How can a protein grip a surface where greasy side chains lie among charged ones? A binder must cover the nonpolar patches while leaving the charges and backbone groups with partners or water. Our target is a nuclear transport factor 2 family protein from Aurantimonas sp. CSK15Z-1, and the binder is a nanobody. Every structure and binding effect here is a computer prediction, with nothing measured.

Target: MSDIEFAVRRFVEAFNASDWSGLAGLLAEDVAYDPAGGERLIGRQAVHEHLALQARKGRRTLEDLAVFRTEDAPRAALECTLRLDAAPDGARTRRAAALFFDIDDGWISRITAYERPAG

Starting nanobody: QVQLQESGGGLVQAGGSLRLSCAASGRTISTYTMGWFRQAPGKEREFVAAVFPSSGSPYNADSVKGRFTISRDNAKNTVSLQMNSLKPEDTAVYYCAALDPSDGHLLAWDYWGQGTQVTVSS

This is the structural model for those sequences.
């Protein structure tokens, strides 16, 4: 499975570019997204709307990426730092974060997100 | 549609360098993710490198990291692969590939070149 890390990087590139339409295009139609807080979201449109709404609170950027993958299945984990430049004042916070990805038939079918709580 | 044509392959001694080029026609590639793959005899096709259109960020497979550099020239509608410190295990047919920005499929690339042979002798 030589392409799983590249798939994760496609997700990160879209996320960091605030390209929610492009990011949604990487997802299965019935994707399941478990955000770090709140309830599970189902479907491309729900994820798109959620990410766009979160972007109104400030710019979020994934940094310091480390990708881990399994040999036997198209699954990956991303360890990273989530940087938030909060609107309107631009106050910056940084938190350790992890995202877990399942890929099914060429699309991301599940994302589970975790963040370290504010200290 | 996008047509891709590789060039620059050949025979090179281990430790040497080679620069592959991929000319695109039909459409400009400025919004496409461009990449290189390779396939050695009896092995599955392997991802080598890619370059994203918006960030311009390159991504290299671990096996070639530090030795190969992908770059794009949107004005000439080309993508290149600079291959340094070549090893016999780099011997393969190298393919240029392009991802249409409208295609989110993670396991398939939309357009492929015909391939160029790279042979690294010991």
């Amino acid at each position: 499975m030589s392409d799983i890390e590249f798939a994760v990087r496609r997700f990160v590139e879209a996320f960091n570019a605030s390209d929610w339409s492009g990011l949604a295009g990487l997802l299965a139609e019935d994707v399941a997204y478990d955000p770090a807080g709140g309830e599970r979201l189902i479907g491309r449109q729900a994820v798109h709307e959620h990410l766009a709404l979160q972007a109104r609170k400030g710019r979020r950027t994934l940094e310091d990426l480390a990708v881990f993958r399994t040999e036997d299945a198209p699954r990956a984990a991303l360890e990273c730092t989530l940087r938030l430049d909060a609107a309107p004042d631009g106050a910056r916070t940084r938190r350790a974060a992890a995202l877990f990805f399942d890929i099914d038939d060429g699309w991301i079918s599940r994302i589970t997100a975790y963040e370290r709580p504010a200290g | 549609q996008v047509q891709l044509q590789e060039s620059g392959g050949g025979l090179v001694q281990a430790g040497g360098s080679l620069r592959l080029s991929c000319a695109a026609s039909g459409r400009t590639i400025s919004t496409y993710t461009m990449g290189w793959f390779r396939q050695a005899p009896g092995k599955e096709r392997e991802f080598v490198a890619a370059v994203f259109p918006s960030s311009g960020s390159p991504y290299n497979a671990d096996s070639v990291k530090g030795r190969f550099t992908i770059s794009r020239d949107n004005a000439k509608n080309t993508v290149s692969l600079q291959m340094n410190s070549l090893k016999p295990e780099d011997t393969a047919v190298y393919y240029c590939a392009a991802l249409d920005p409208s295609d989110g499929h993670l396991l398939a690339w939309d357009y492929w070149g015909q391939g160029t042979q790279v042979t690294v002798s010991s």

Numbering runs sequentially along each chain, without an antibody scheme. At the start, the binder's CDR2 lies against the target helix bearing Phe6, Arg9, Arg10 and Glu13, while CDR3 reaches the target's Ile103, Gly106, Trp107 and Ile108. Each design mutates the parent sequence, the best so far, and is compared with it.

## Leucine to phenylalanine

Q: What does L106F do in CDR3?

A: It gives a poorer predicted binder. The binder's Leu106 nestles among target Ala7, Arg10, Ile103, Gly106, Trp107 and Ile108, with a backbone hydrogen bond to Gly106. Phenylalanine keeps only Ala7 and Arg10, suggesting that the rigid ring fits badly.

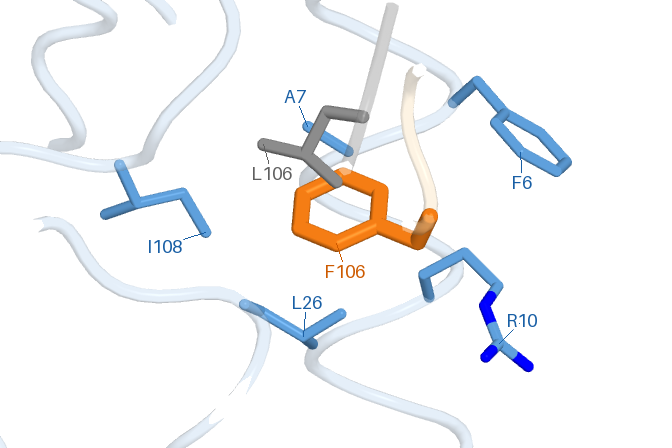
L106F near target Phe6, Ala7, Arg10, Leu26 and Ile108, with the old binder overlaid on the new pose, the old side chain gray, the new orange and target residues blue. Here and below, any dashes link polar atoms that lie close in one sampled model; the discussion ignores those that don't recur across predictions.

## Two loops together

Q: How does S55G+Y59H+L106I fare?

A: This design is a far poorer predicted binder. In the parent sequence, Ser55 hydrogen-bonds to target Glu13, Tyr59 lies against target Glu5, Phe6 and Arg9, and Leu106 sits in its nonpolar hollow. The mutant has no reliable pose, so we cannot single out a cause.

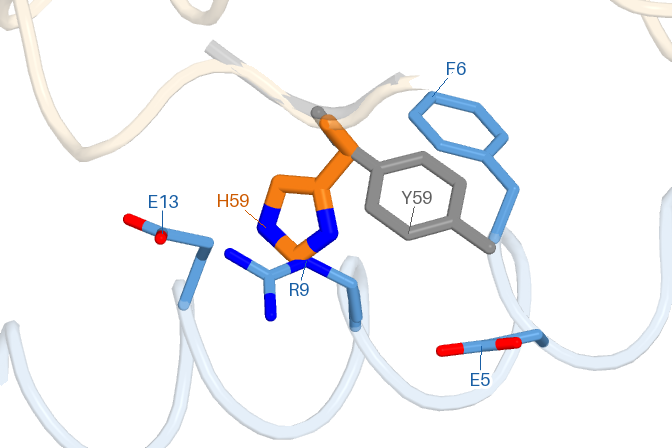
Y59H overlaid on the earlier pose, beside target Glu5, Phe6, Arg9 and Glu13.

## Along CDR3

Q: What follows from D103S+G104I+L107V?

A: The combination is predicted to destabilize the complex. The binder shifts, and its Ser103 loses the backbone hydrogen bond that aspartate made to target Arg10. Its Ile104 meets target Trp107, while Val107 trades target Gly106 for Asp3. The new packing apparently fails to compensate.

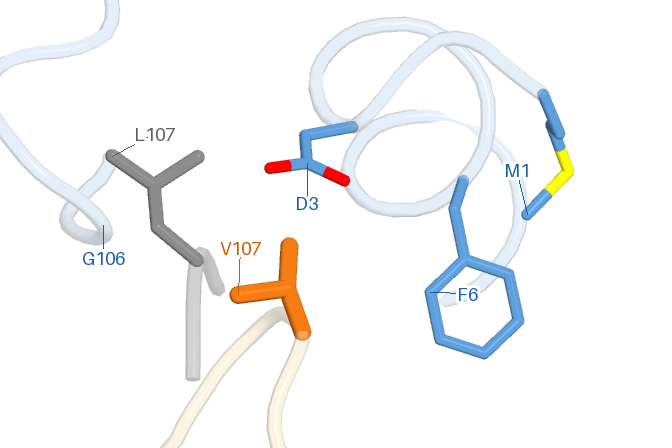
L107V with target Met1, Asp3, Phe6 and Gly106.

## Leucine to tyrosine

Q: What happens with L107Y in CDR3?

A: The design is a better predicted binder and becomes the parent sequence. Leucine rests only on target Gly106, whereas tyrosine also reaches Ser2, Asp3 and Ile103. A broad ring with a polar tip plausibly suits this partly polar edge. Next door, the binder's Leu106 gains packing on target Leu26 and swaps packing on Arg10 for a backbone hydrogen bond.

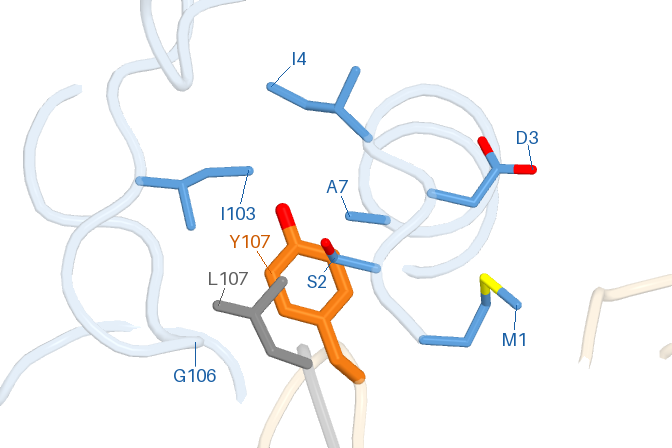
L107Y with target Ser2, Asp3, Ile103 and Gly106.

## Histidine to glycine

Q: What does H105G do in the same loop?

A: It is predicted to stabilize the complex greatly, and we carry it forward. Histidine's hydrogen bond to target Asp105 and packing on Gly106 and Trp107 disappear. Glycine keeps the backbone bond to target Arg10 and adds one to Gly25, while the binder's Tyr107 now hydrogen-bonds to the backbone of target Ser2 and Asp3. Small, flexible glycine probably lets the loop settle closer.

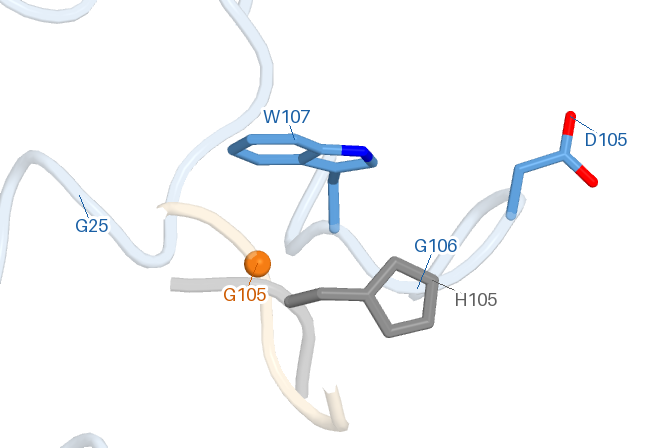
H105G with target Gly25, Asp105, Gly106 and Trp107.

## Across CDR2 and CDR3

Q: Where does Y59D+G104Y+L106I take us?

A: It yields a much poorer predicted binder, with no dependable pose. Aspartate replaces a ring lying beside target Asp3 and Glu5, inviting repulsion. Tyrosine adds bulk where glycine grazes target Gly25 and Trp107, and isoleucine reshapes a well-packed side chain. Any of these could contribute.

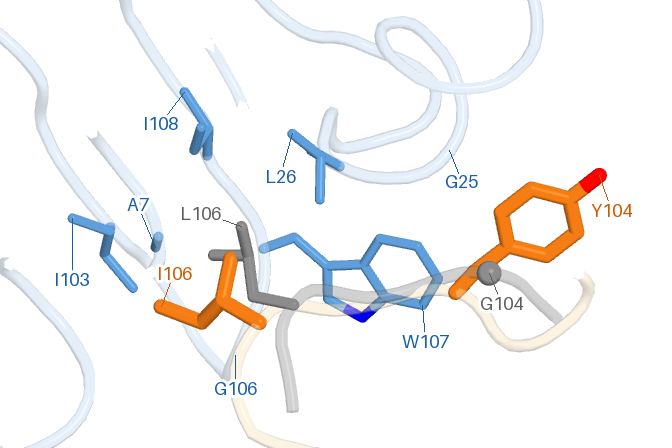
L106I and G104Y with target Ala7, Gly25, Leu26, Trp107 and Ile108.

## Alanine to arginine

Q: What is the effect of A108R in CDR3?

A: Predicted binding is essentially unchanged, so the parent sequence stays. Neither side chain touches the target steadily, and the charge presumably faces water. Some packing on target Met1 and Phe6 is lost elsewhere, without evident cost.

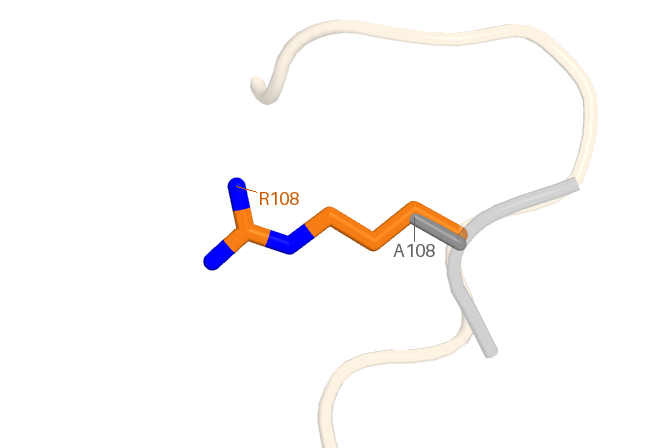
A108R, with no target residue close enough to draw.

## Serine to lysine

Q: How does S54K play out in CDR2?

A: The mutation leaves predicted stability about level and is not kept. Serine only brushes target Glu13 and Ala17, while lysine packs on Ala17 and bonds to Glu13 through its backbone. The binder's Tyr107 loses its bond to target Ser2, perhaps offsetting the gain.

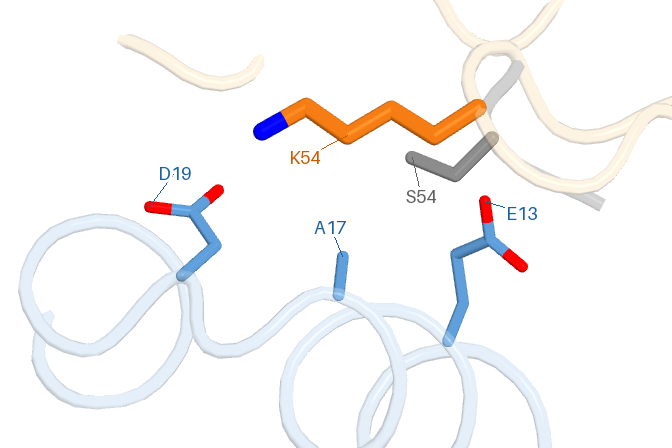
S54K with target Glu13, Ala17 and Asp19.

## Phenylalanine in a changed loop

Q: What does L106F do now, between the binder's Gly105 and Tyr107?

A: It is predicted to destabilize the complex severely. The ring retains most of leucine's partners but loses target Ile103 and the backbone bond to Arg10. The binder's Tyr107 also loses its hydrogen bonds to target Ser2 and Asp3, so the extra bulk may displace its neighbor.

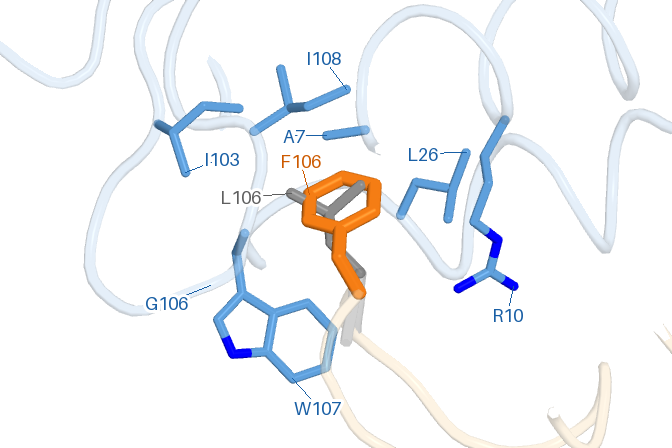
L106F with target Ala7, Arg10, Leu26, Ile103 and Ile108.

## The helix-facing loop

Q: What comes of F52M+S54N+Y59W?

A: A far poorer predicted binder results. Methionine keeps phenylalanine's partners, target Phe6, Arg9, Arg10 and Glu13, and asparagine adds hydrogen bonds to Glu13. Tryptophan loses tyrosine's packing and hydrogen bond with target Asp3. That loss, or a looser fit by methionine, may matter, but the mutations are not separated.

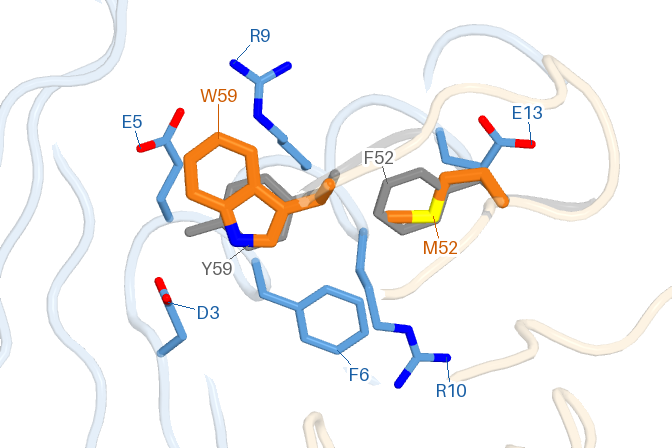
Y59W and F52M with target Asp3, Glu5, Phe6, Arg9, Arg10 and Glu13.

## CDR2 with threonine

Q: What do we get from P53A+S54K+P58T?

A: This is about as good a predicted binder as the parent sequence, which stands. The binder's Lys54 forms a salt bridge with target Asp19 and a backbone bond to Glu13. Neither proline had steady contacts; Ala53 merely skims target Glu13, and Thr58 finds no lasting partner.

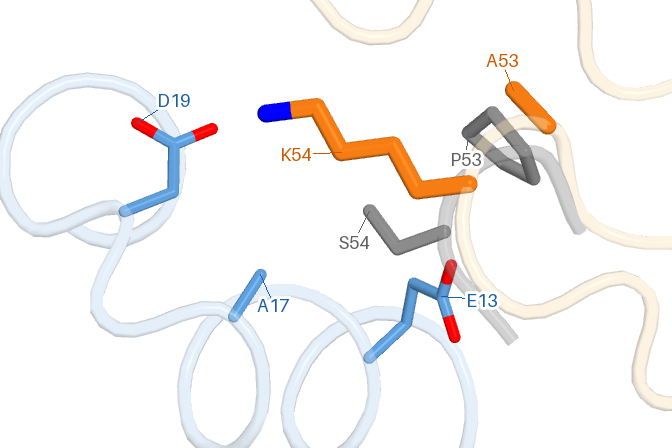
S54K and P53A with target Glu13, Ala17 and Asp19.

## Tyrosine to arginine

Q: How does the complex respond to Y107R?

A: The mutation is predicted to destabilize it sharply. Tyrosine covers target Met1, Ser2, Asp3, Phe6, Ala7 and Gly106, whereas arginine scarcely reaches Gly106. Even with acidic Asp3 nearby, a flexible cation seems unable to replace the ring and its hydrogen bonds.

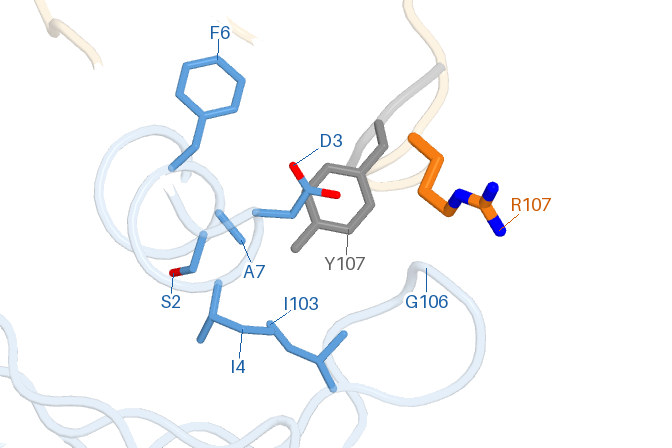
Y107R with target Ser2, Asp3, Phe6, Ala7 and Gly106.

## CDR2 with aspartate

Q: What do we get from P53A+S54K+S57D?

A: These mutations are predicted to stabilize the complex, and all enter the parent sequence. The binder's Lys54 again engages target Asp19 and Glu13, Ala53 skims Glu13, and position 57 has no steady contact before or after. The contact changes match those of the threonine design, so they do not explain the different outcome.

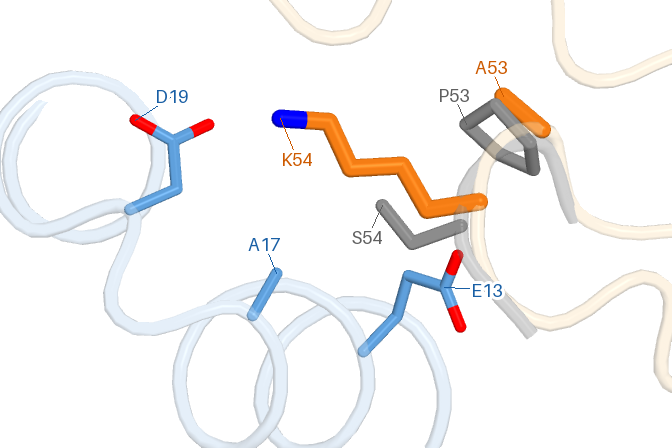
S54K and P53A beside target Glu13, Ala17 and Asp19.

## Leucine to proline

Q: What does L106P do?

A: It makes a much poorer predicted binder. Proline still meets target Ala7, Leu26 and Gly106 but lets go of Ile103, Trp107 and Ile108. The backbone hydrogen bond to target Gly106 also vanishes, as we might expect for a residue lacking an amide hydrogen.

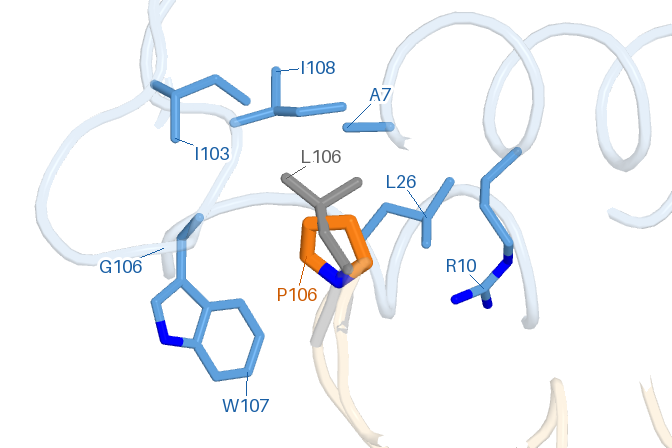
L106P with target Ala7, Leu26, Ile103, Gly106, Trp107 and Ile108.

## Tyrosine to asparagine

Q: What happens with Y107N?

A: The change is predicted to destabilize the complex heavily. Tyrosine's broad packing and its bond to the backbone of target Asp3 give way to glancing contacts with Met1, Arg10 and Gly106. Asparagine is polar but probably too short to span this surface.

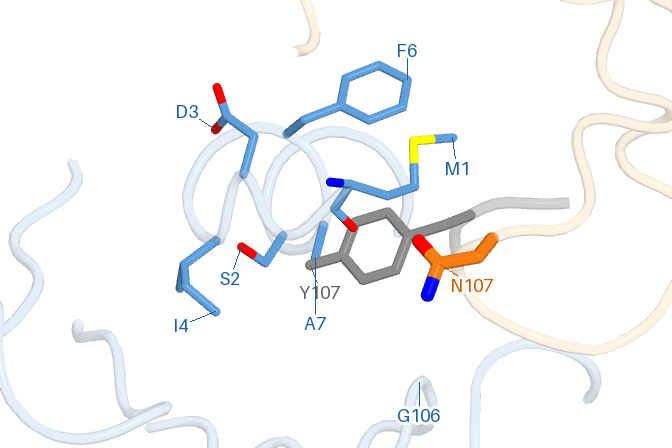
Y107N with target Met1, Ser2, Asp3, Phe6, Ala7 and Gly106.

## What the target asks for

The best design carries P53A+S54K+S57D+H105G+L107Y. It is a far better predicted binder than the starting nanobody, with a confidently modelled interface.

Final nanobody: QVQLQESGGGLVQAGGSLRLSCAASGRTISTYTMGWFRQAPGKEREFVAAVFAKSGDPYNADSVKGRFTISRDNAKNTVSLQMNSLKPEDTAVYYCAALDPSDGGLYAWDYWGQGTQVTVSS

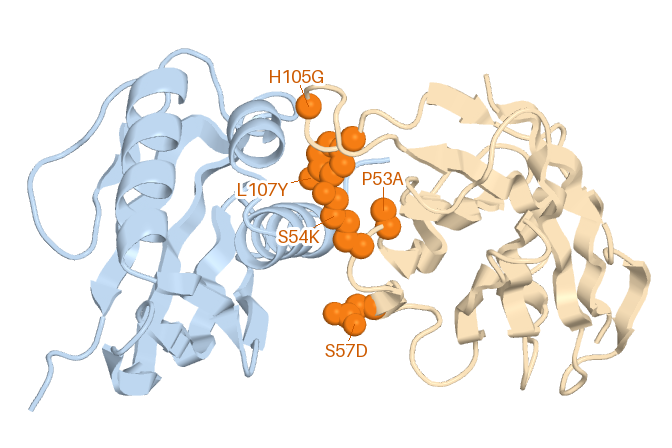
The final complex, with the target pale blue, the binder pale orange and side chains that differ from the start as orange spheres.

The predictions favor a closely fitted CDR3. At binder position 105, glycine permits backbone bonds to target Gly25 and Arg10. At 106, leucine fills the hollow lined by target Ala7, Leu26, Ile103, Trp107 and Ile108. At 107, tyrosine covers the target's N-terminal edge and hydrogen-bonds to its backbone.

In CDR2, the modelled interface keeps aromatic Phe52 and Tyr59 over the target helix around Phe6, with Ser55 bonded to target Glu13, although these positions change only in combinations. Lys54 can pair with target Asp19, but a predicted gain appears only alongside Ala53 and Asp57.

The predictions argue against phenylalanine or proline at binder position 106, and arginine or asparagine at 107. Added charge without a partner, as at 108, brings no computed benefit by itself.